# Designing a minibinder against the sigma factor SigK

The target is SigK, an ECF RNA polymerase sigma factor from Aeoliella, and the binder is a 67-residue minibinder.

Target sequence: MDEGLNREPEADYEEFVQHLTKEQTYLLNYITALLCGDVLAAENVLQETNLVLWRKATEFTSGTSFRAWSRKVAHWQIMAYLRDIRRDRHVFSEELIAQISNRDAEFATDPETRGALRDCIKKLHQTQSELVKLRYEESLPIGTIAERAGRSEDAIRSALLRIRRSLLSCIESKLSPE

Starting binder: QESPNLAKLQSLHDQLIDLYRRLAEAGDDPARREELEEQIEDTVFSEMYTLANNPEDAEEFAAYVRR

The predicted pose of the binder on its target:
Amino acid sequence: MDEGLNREPEADYEEFVQHLTKEQTYLLNYITALLCGDVLAAENVLQETNLVLWRKATEFTSGTSFRAWSRKVAHWQIMAYLRDIRRDRHVFSEELIAQISNRDAEFATDPETRGALRDCIKKLHQTQSELVKLRYEESLPIGTIAERAGRSEDAIRSALLRIRRSLLSCIESKLSPE
Amino acid sequence: QESPNLAKLQSLHDQLIDLYRRLAEAGDDPARREELEEQIEDTVFSEMYTLANNPEDAEEFAAYVRR
């Protein structure tokens, strides 16, 4: 039941606060893991993440995963934190880079993710499907794809971006119980 | 060398690590950060697509990632 359809603005605001409060332990654990156990740094990043989530409260779409959305914001804040403290290069560890990269690879190797991707690719229009094959199966550079299509490189990049976002949304909807 | 698809996956993962390193070194340049994030997304998708077509490489690739 979507309580947001006929609610006063203040009620929607309070529902957002309940979501945010409920997710604090998860977000702290997520950030702490990516900062290699540095709890003090993780608490600082969590505070910044909460401020951003608060400022972006109207951008959260009811009926979607608050955890996925807030984790995306937290990931960006972790990167911003690392950039800010990297004036001394000793702070940015190879282990943190590896942990972030490993999480992306674990998503890619998950059998359900692979199955969902195959199903979602089947839904693409013929021209989109061809572009995906050229880029990701044949591993052609963007410039080569652009030349064959008679389009600019920016046009090809924009098309691939839209296709990737559509496919990732499709995959996530298949992996998330409704 | 192992299968060509596994070698491709290993190269994509090394690229991904390098892209994250570059992202972490980027300053307050929104355009540069956005460009690097797009390249990261493209690289992750290349891994996903390759694994979807070559599922037998998934466990060995996961081991490479853990190294």
């Amino acid at each position: 039941m979507d309580e947001g359809l006929n609610r006063e603005p203040e009620a929607d605001y309070e529902e957002f606060v309940q979501h945010l409060t409920k997710e604090q332990t998860y977000l702290l654990n997520y950030i702490t893991a990516l900062l290699c156990g540095d709890v003090l740094a993780a608490e600082n990043v969590l505070q910044e993440t909460n401020l951003v989530l608060w400022r972006k409260a109207t951008e959260f779409t009811s009926g979607t995963s608050f955890r996925a959305w807030s984790r995306k914001v937290a990931h960006w804040q972790i990167m911003a934190y690392l950039r800010d403290i990297r004036r001394d290069r000793h702070v940015f560890s190879e282990e943190l880079i590896a942990q972030i990269s490993n999480r992306d690879a674990e998503f890619a190797t998950d059998p359900e993710t692979r199955g969902a991707l195959r199903d979602c690719i089947k839904k693409l229009h013929q021209t989109q499907s061809e572009l995906v094959k050229l880029r990701y199966e044949e591993s052609l550079p963007i410039g080569t794809i652009a030349e064959r299509a008679g389009r600019s490189e920016d046009a090809i990049r924009s098309a691939l971006l839209r296709i990737r976002r559509s496919l990732l949304s499709c995959i996530e909807s298949k992996l998330s119980p409704e | 060398q192992e299968s060509p698809n596994l070698a491709k996956l290993q190269s994509l993962h090394d690229q991904l690590i390098d892209l994250y390193r570059r992202l972490a070194e980027a300053g307050d340049d929104p355009a540069r950060r956005e460009e690097l994030e797009e390249q990261i997304e493209d690289t992750v998708f290349s891994e996903m697509y390759t694994l979807a077509n070559n599922p037998e490489d998934a466990e060995e690739f996961a081991a490479y990632v853990r190294r």

Every structure and binding effect described here is computed, not measured in a lab.

## 1. Can the binder take two new acids, A26E and A52D?

This mutant is a poorer predicted binder than the template, the best design so far, which here is the starting design. The template stays as it was. On helix 2, A52 rests on the target's R114, and its backbone hydrogen-bonds to R118. D52 forms a salt bridge with R118 instead, but the R114 contact goes. E26, on helix 1, only grazes R89. The new salt bridge evidently doesn't make up for the rest, though the contacts don't fully show why.

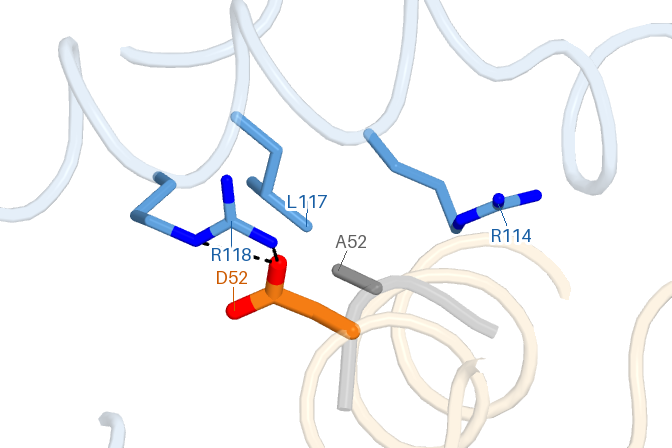
A52D on the binder, with the old side chain gray, the new one orange, and target residues R114, L117 and R118 blue. Throughout, dashed lines are the polar contacts of just the one model drawn; the text follows the consensus of the predictions, so the two can differ.

## 2. What if two hydrophobic contacts are trimmed, with A24G and F61Q?

Predicted binding is unchanged, so the template is kept. A24, on helix 1, touches the target's F92, and glycine leaves only a faint contact there. On helix 3, F61 sits against A105 and T109, while Q61 keeps only T109. Both edits shrink the hydrophobic contact. A new contact between the binder's E47 and A108 may offset some of that, but this is a guess.

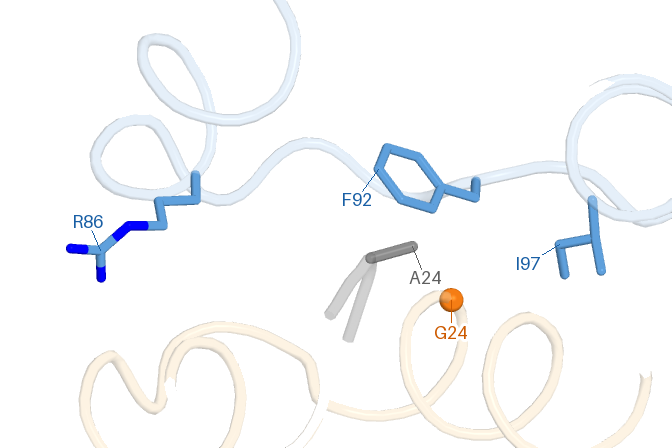
A24G on the binder, near target residues R86, F92 and I97.

## 3. How much bulk does the middle of helix 2 need? F45T and M48V

The predicted effect is negative, and the template carries on unchanged. F45 lies among the target's L117, Y136, R164 and L167. T45 keeps Y136 and R164 but loses both leucines, while V48 holds all three of M48's partners: F107, A108 and L117. A likely reason is that threonine is too small and too polar to replace phenylalanine's hydrophobic contacts, though the two edits were not tested apart.

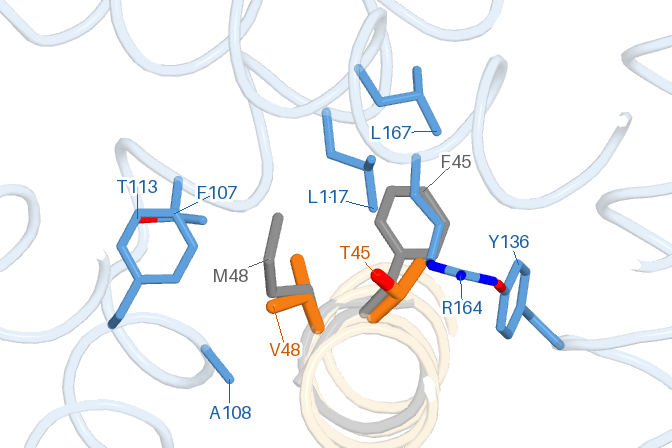
F45T and M48V on the binder, with target residues F107, A108, T113, L117, Y136, R164 and L167.

## 4. Can Y20Q, E25Q, R33D and E41V be combined?

The model makes this four-edit mutant less likely to bind, and the template stays. Y20, on helix 1, contacts the target's I97, I100 and S101 and hydrogen-bonds to D104; Q20 retains only a slight touch on S101. On helix 2, E41 pairs with R164 and R165, and V41 keeps contact with R164 but no salt bridge. Positions 25 and 33 have no steady contact before or after. The pose also shifts, so the loss can't be pinned on one edit, but valine's lack of charge plausibly hurts beside two arginines.

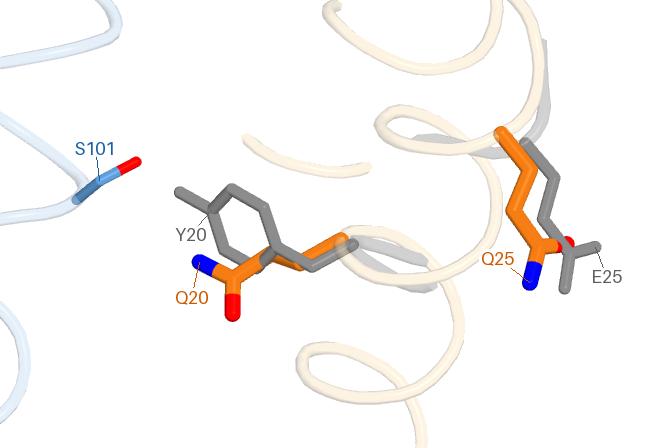
Y20Q and E25Q on the binder, near target residue S101, with the old binder laid onto the new pose.

## 5. Does a lysine suit position 20? Y20K with E47M, P55G and V65I

For this mutant, predicted binding is about level with the template, which is retained. K20 swaps the tyrosine's broad contact for a salt bridge with the target's D104, a natural match of opposite charges. Elsewhere, M47 finds no steady partner, G55 still only brushes R114, and I65 has a weaker hold on A105 than V65 had. The binder's R21 also loses its salt bridge with E94 as the pose shifts. The new charge pair may be balancing these losses.

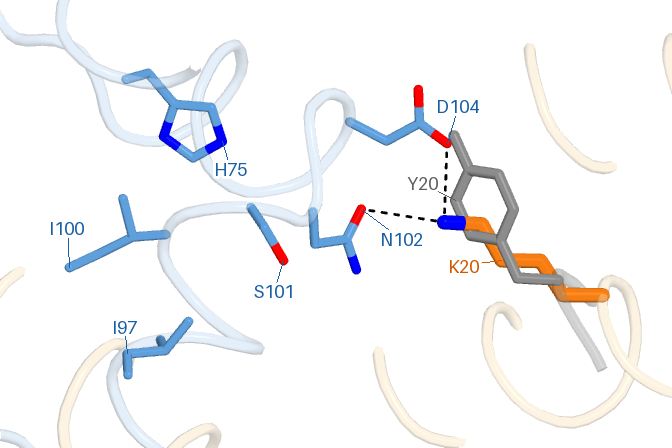
Y20K on the binder, with target residues H75, I97, I100, S101, N102 and D104.

## 6. Do extra hydroxyls help? F45Y and L51Y, with I17K and R33Q

The result is a predicted loss, and the template is not replaced. Y45 gains hydrogen bonds to the backbone of the target's R164 and L168, yet no longer touches L117. Also on helix 2, L51 spans A108, T109 and R114, while Y51 keeps only T109. K17 has the same faint contacts as I17, and position 33 touches nothing steadily. The narrower reach at 51 may contribute, but the edits came together.

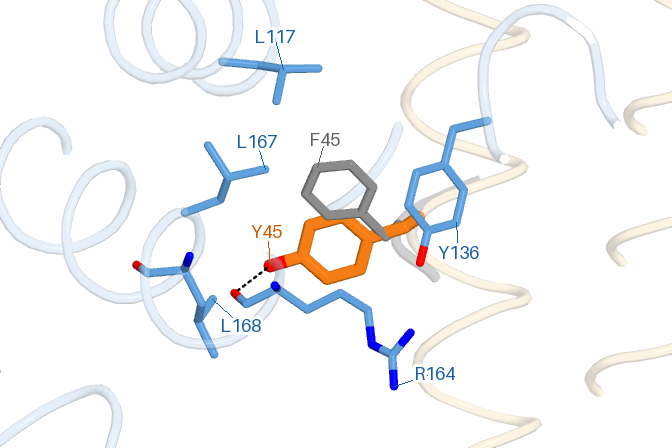
F45Y on the binder, with target residues L117, Y136, R164, L167 and L168.

## 7. Is the charge at position 42 needed? D42V with A58R

This one is a poorer predicted binder, so the template remains in place. D42, on helix 2, makes salt bridges with the target's R135 and R164 and a hydrogen bond to Y136. V42 has only weak contact with the three. On helix 3, R58 reaches A108 but sits close to R114, another positive charge. Losing an acid among arginines while adding a base near one is a plausible cause, though the pose moves too.

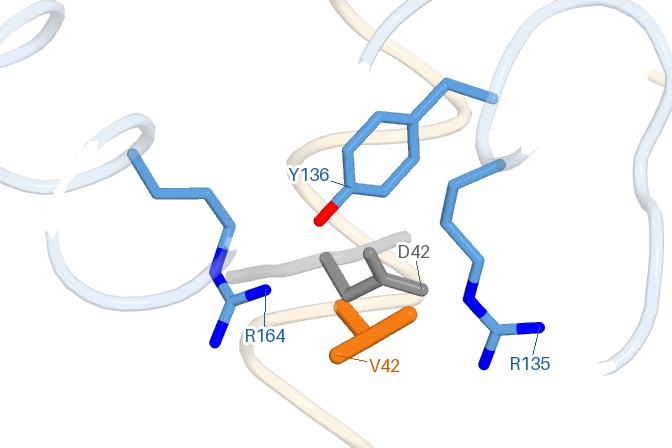
D42V on the binder, with target residues R135, Y136 and R164.

## 8. Can the aromatics be swapped out? Y20R, F45M and Y49H, with R33L

Predicted binding is reduced, and the template survives. R20 keeps only S101 of the tyrosine's partners. M45 gives up L117 but picks up L168. On helix 2, Y49 touches the target's I121, V132, Y136 and E137 and hydrogen-bonds to E137; H49 keeps just Y136 and E137, without the hydrogen bond. L33 has no steady contact. Histidine is smaller and more polar than tyrosine, which may explain the lost hydrophobic partners at 49, but not necessarily the whole result.

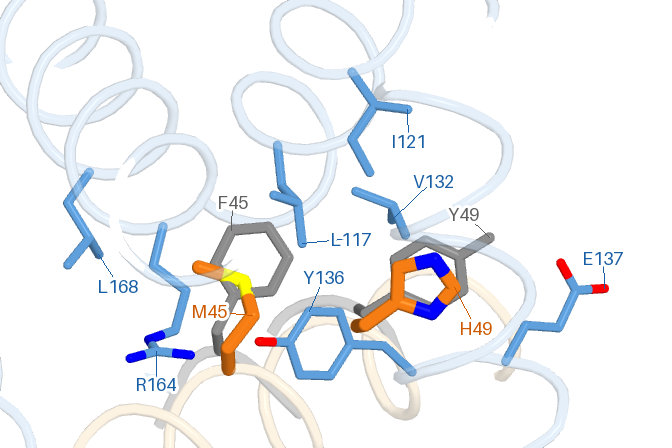
F45M and Y49H on the binder, with target residues L117, I121, V132, Y136, E137, R164 and L168.

## 9. Will an amide do in place of the acid? D42N with A52L

The model expects weaker binding here, and the template is unchanged. N42 still hydrogen-bonds to the target's Y136 and R164, but as a neutral side chain it can't form the salt bridges D42 made with R135 and R164. L52 reaches L117 and R118, while the contact with R114 and the backbone hydrogen bond to R118 disappear. The lost charge is a reasonable suspect, with the caveat that position 52 changed as well and the pose shifted.

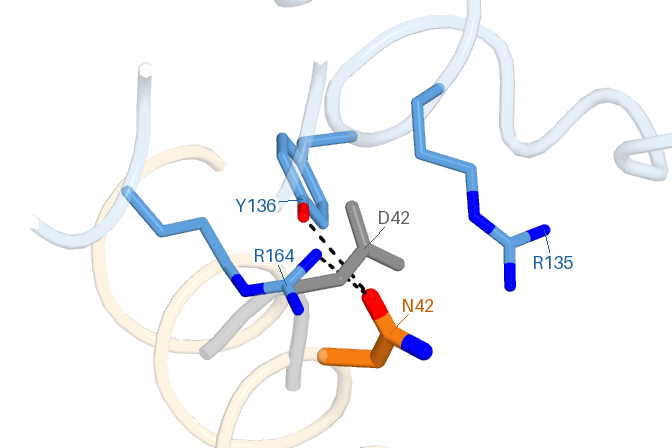
D42N on the binder, with target residues R135, Y136 and R164.

## 10. What if charges are reversed? K8E and E41K, with Y49Q and V65I

There is a large predicted loss, and the template is kept. The model settles on no reliable pose, so the new contacts can't be read. In the template, K8 hydrogen-bonds to S139 and to the backbone of Y136, E41 pairs with two target arginines, Y49 covers a largely hydrophobic patch, and V65 touches N102 and A105. Placing a lysine where E41 faced R164 and R165 would probably cause repulsion, but any of the four edits could share the blame.

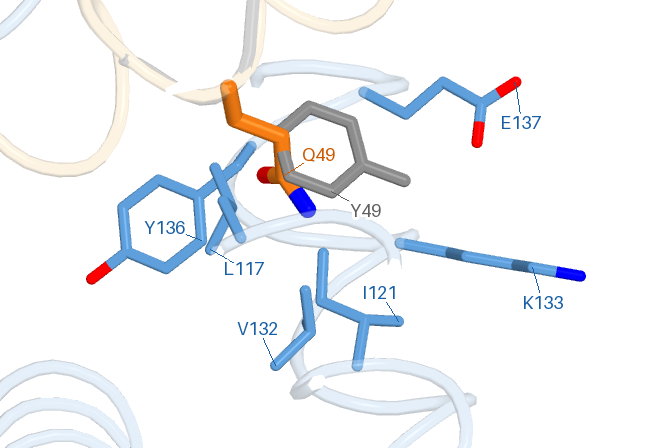
Y49Q on the binder, laid onto the earlier design's pose, with target residues L117, I121, V132, K133, Y136 and E137.

## 11. Can helix 2 hold a proline? F45P with D42N

Predicted binding drops by a large margin, and the template stands. Again no dependable pose emerges. The template's F45 lies against the target's L117, Y136, R164 and L167, next to the charged contacts of D42. Proline tends to break helices, so F45P probably disturbs helix 2 as well as removing an aromatic ring. D42N may add to the damage.

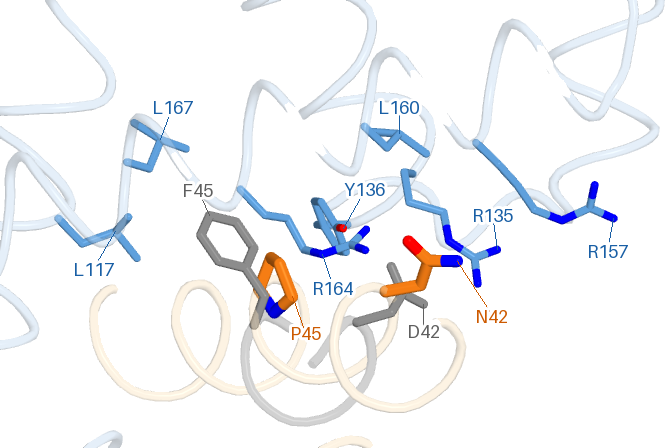
D42N and F45P on the binder, laid onto the earlier design's pose, with target residues L117, R135, Y136, R157, L160, R164 and L167.

## 12. Can an idle position be put to work? N53Y with V65I

The predicted effect is positive, and this mutant becomes the new template, carrying both edits forward. N53, on helix 2, has no steady target contact; Y53 lies against R118 and I121. I65 keeps A105 but lets go of N102. The added aromatic surface at 53 is the likelier source of the gain, though the two edits are not separated.

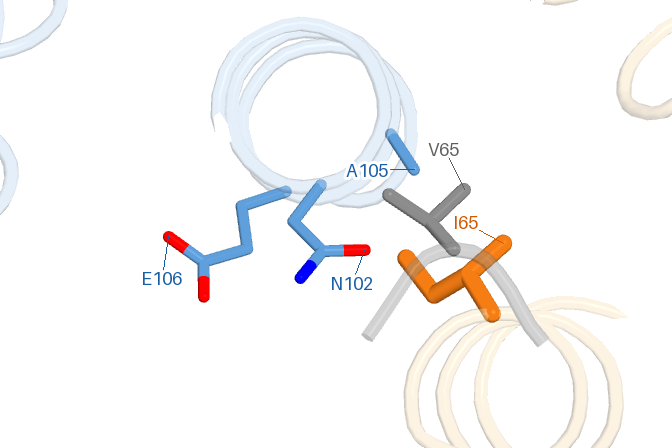
V65I on the binder, with target residues N102, A105 and E106.

## 13. Does more polarity suit helix 2? M48T and A52E, with H13L and P55D

This mutant is a far poorer predicted binder, and the template holds its place. No trustworthy pose is found. Before the edits, H13 touches the target's S101, M48 sits among F107, A108 and L117, A52 contacts R114 and R118, and P55 lightly meets R114. Threonine is shorter and more polar than methionine, a poor match for that hydrophobic pocket, but the size of the loss can't be assigned to it alone.

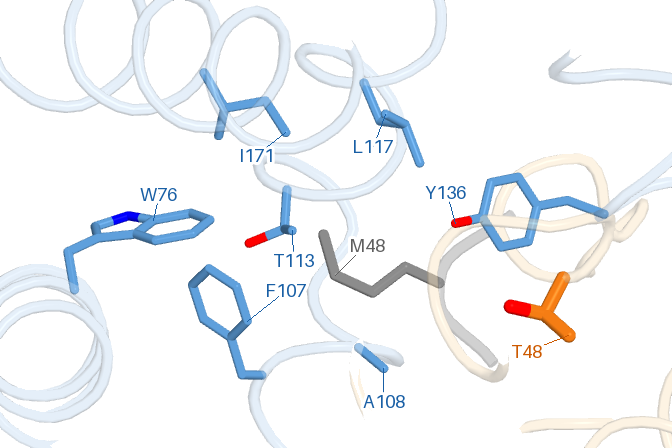
M48T on the binder, laid onto the earlier design's pose, with target residues W76, F107, A108, T113, L117, Y136 and I171.

## 14. Do hydrophobic side chains suit 47 and 62? E47I with A62L

Yes, by the model: predicted binding is improved, and both edits pass into the new template. Neither E47 on helix 2 nor A62 on helix 3 has a steady target contact. I47 now meets A108, and L62 meets T109. The gain plausibly comes from this added hydrophobic contact, shared between the two in unknown proportion.

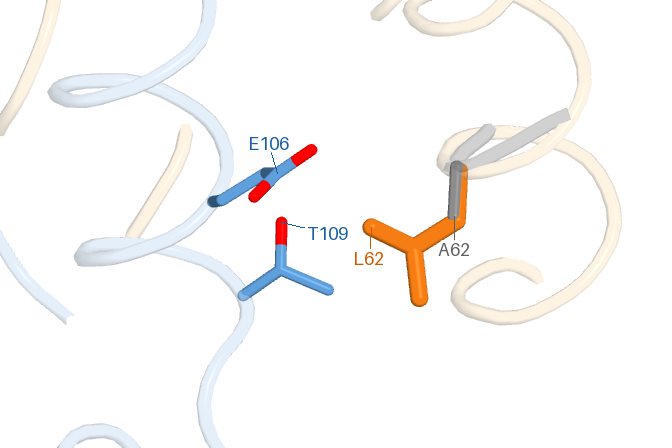
A62L on the binder, with target residues E106 and T109.

## 15. Is there room for another aromatic? S46F and F61Y, with D14E and I65V

This mutant shows a further predicted gain and becomes the template, with all four edits kept. On helix 2, S46 merely grazes Y136, whereas F46 covers the target's R135, Y136 and S139. Y61 keeps A105 and adds T109. V65, the original residue restored, touches N102 and A105 but loses the contact with E106 and its backbone hydrogen bond to N102. E14 makes no steady contact. The larger surface at 46 probably helps, although the pose shifts and no edit is isolated.

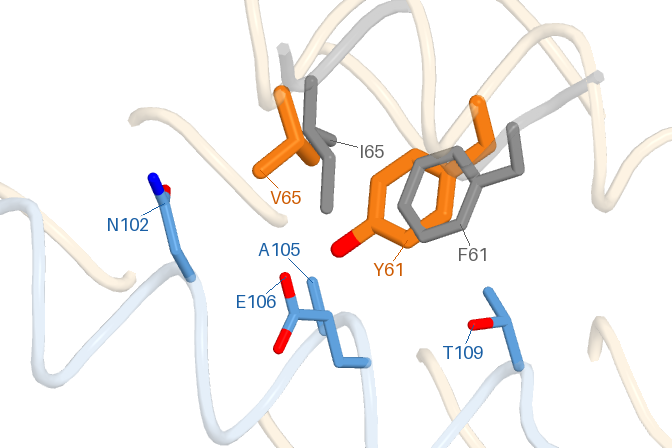
F61Y and I65V on the binder, with target residues N102, A105, E106 and T109.

## 16. And a proline three residues further on? M48P with F45Y

Here comes a large predicted loss, so the template from the previous trial stays. Y45 keeps F45's partners and adds L117, but P48 retains only A108, dropping F107 and L117. On helix 1, H13, L16 and Y20 all lose S101. Proline's poor fit within a helix is the likely problem, with F45Y's share unknown.

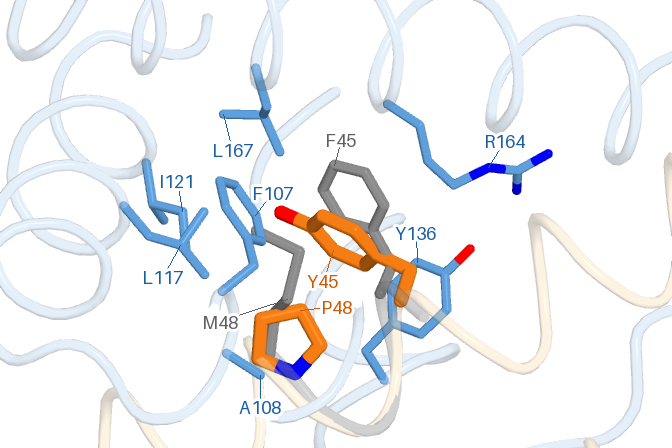
F45Y and M48P on the binder, with target residues F107, A108, L117, I121, Y136, R164 and L167.

## The best design

The best design overall is the mutant from trial 15, which is a far better predicted binder than the starting design.

Final binder: QESPNLAKLQSLHEQLIDLYRRLAEAGDDPARREELEEQIEDTVFFIMYTLAYNPEDAEEYLAYVRR

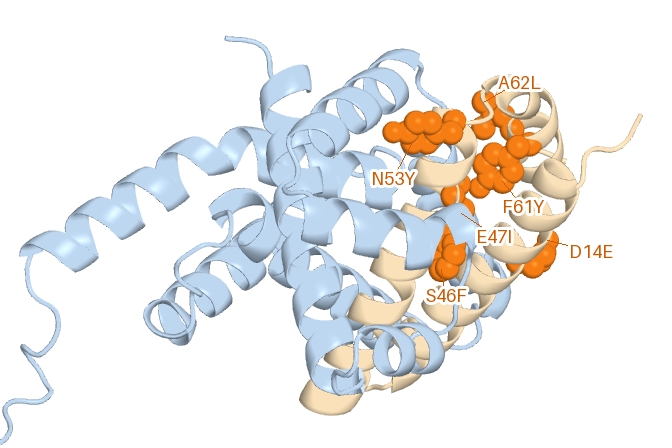
The whole final complex, with the target pale blue, the binder pale orange, and the side chains that differ from the start as orange spheres.

## What this target wants from a binder

The predictions favor a binder whose helix 2 carries most of the interface. Its acids face target arginines: D42 meets R135 and R164, and E41 meets R164 and R165. Every mutant that neutralized or reversed either charge is predicted to bind worse, always with other edits present.

Between those charges and beyond them, the surface favors hydrophobic and aromatic side chains. F45, M48 and Y49 are best left alone: all replacements tried there, from threonine to proline, appear in mutants with predicted losses. Position 52 looks best as a small alanine, since aspartate, leucine and glutamate all came with losses.

Edges with little contact are where the gains appear. Tyrosine at 53, phenylalanine at 46, isoleucine at 47 and leucine at 62 each add contact in improved mutants, though none was tested alone. Position 61 accepts tyrosine, and even glutamine in a mutant that came out level. Position 65 works as valine or isoleucine.

Y20 is less certain: glutamine and arginine came with losses, but lysine, which can pair with D104, came in a mutant that held level. The things to avoid are prolines within helix 2, positive charge facing the target's arginines, and small or polar replacements in the hydrophobic center. Whether any of these designs truly binds remains unknown.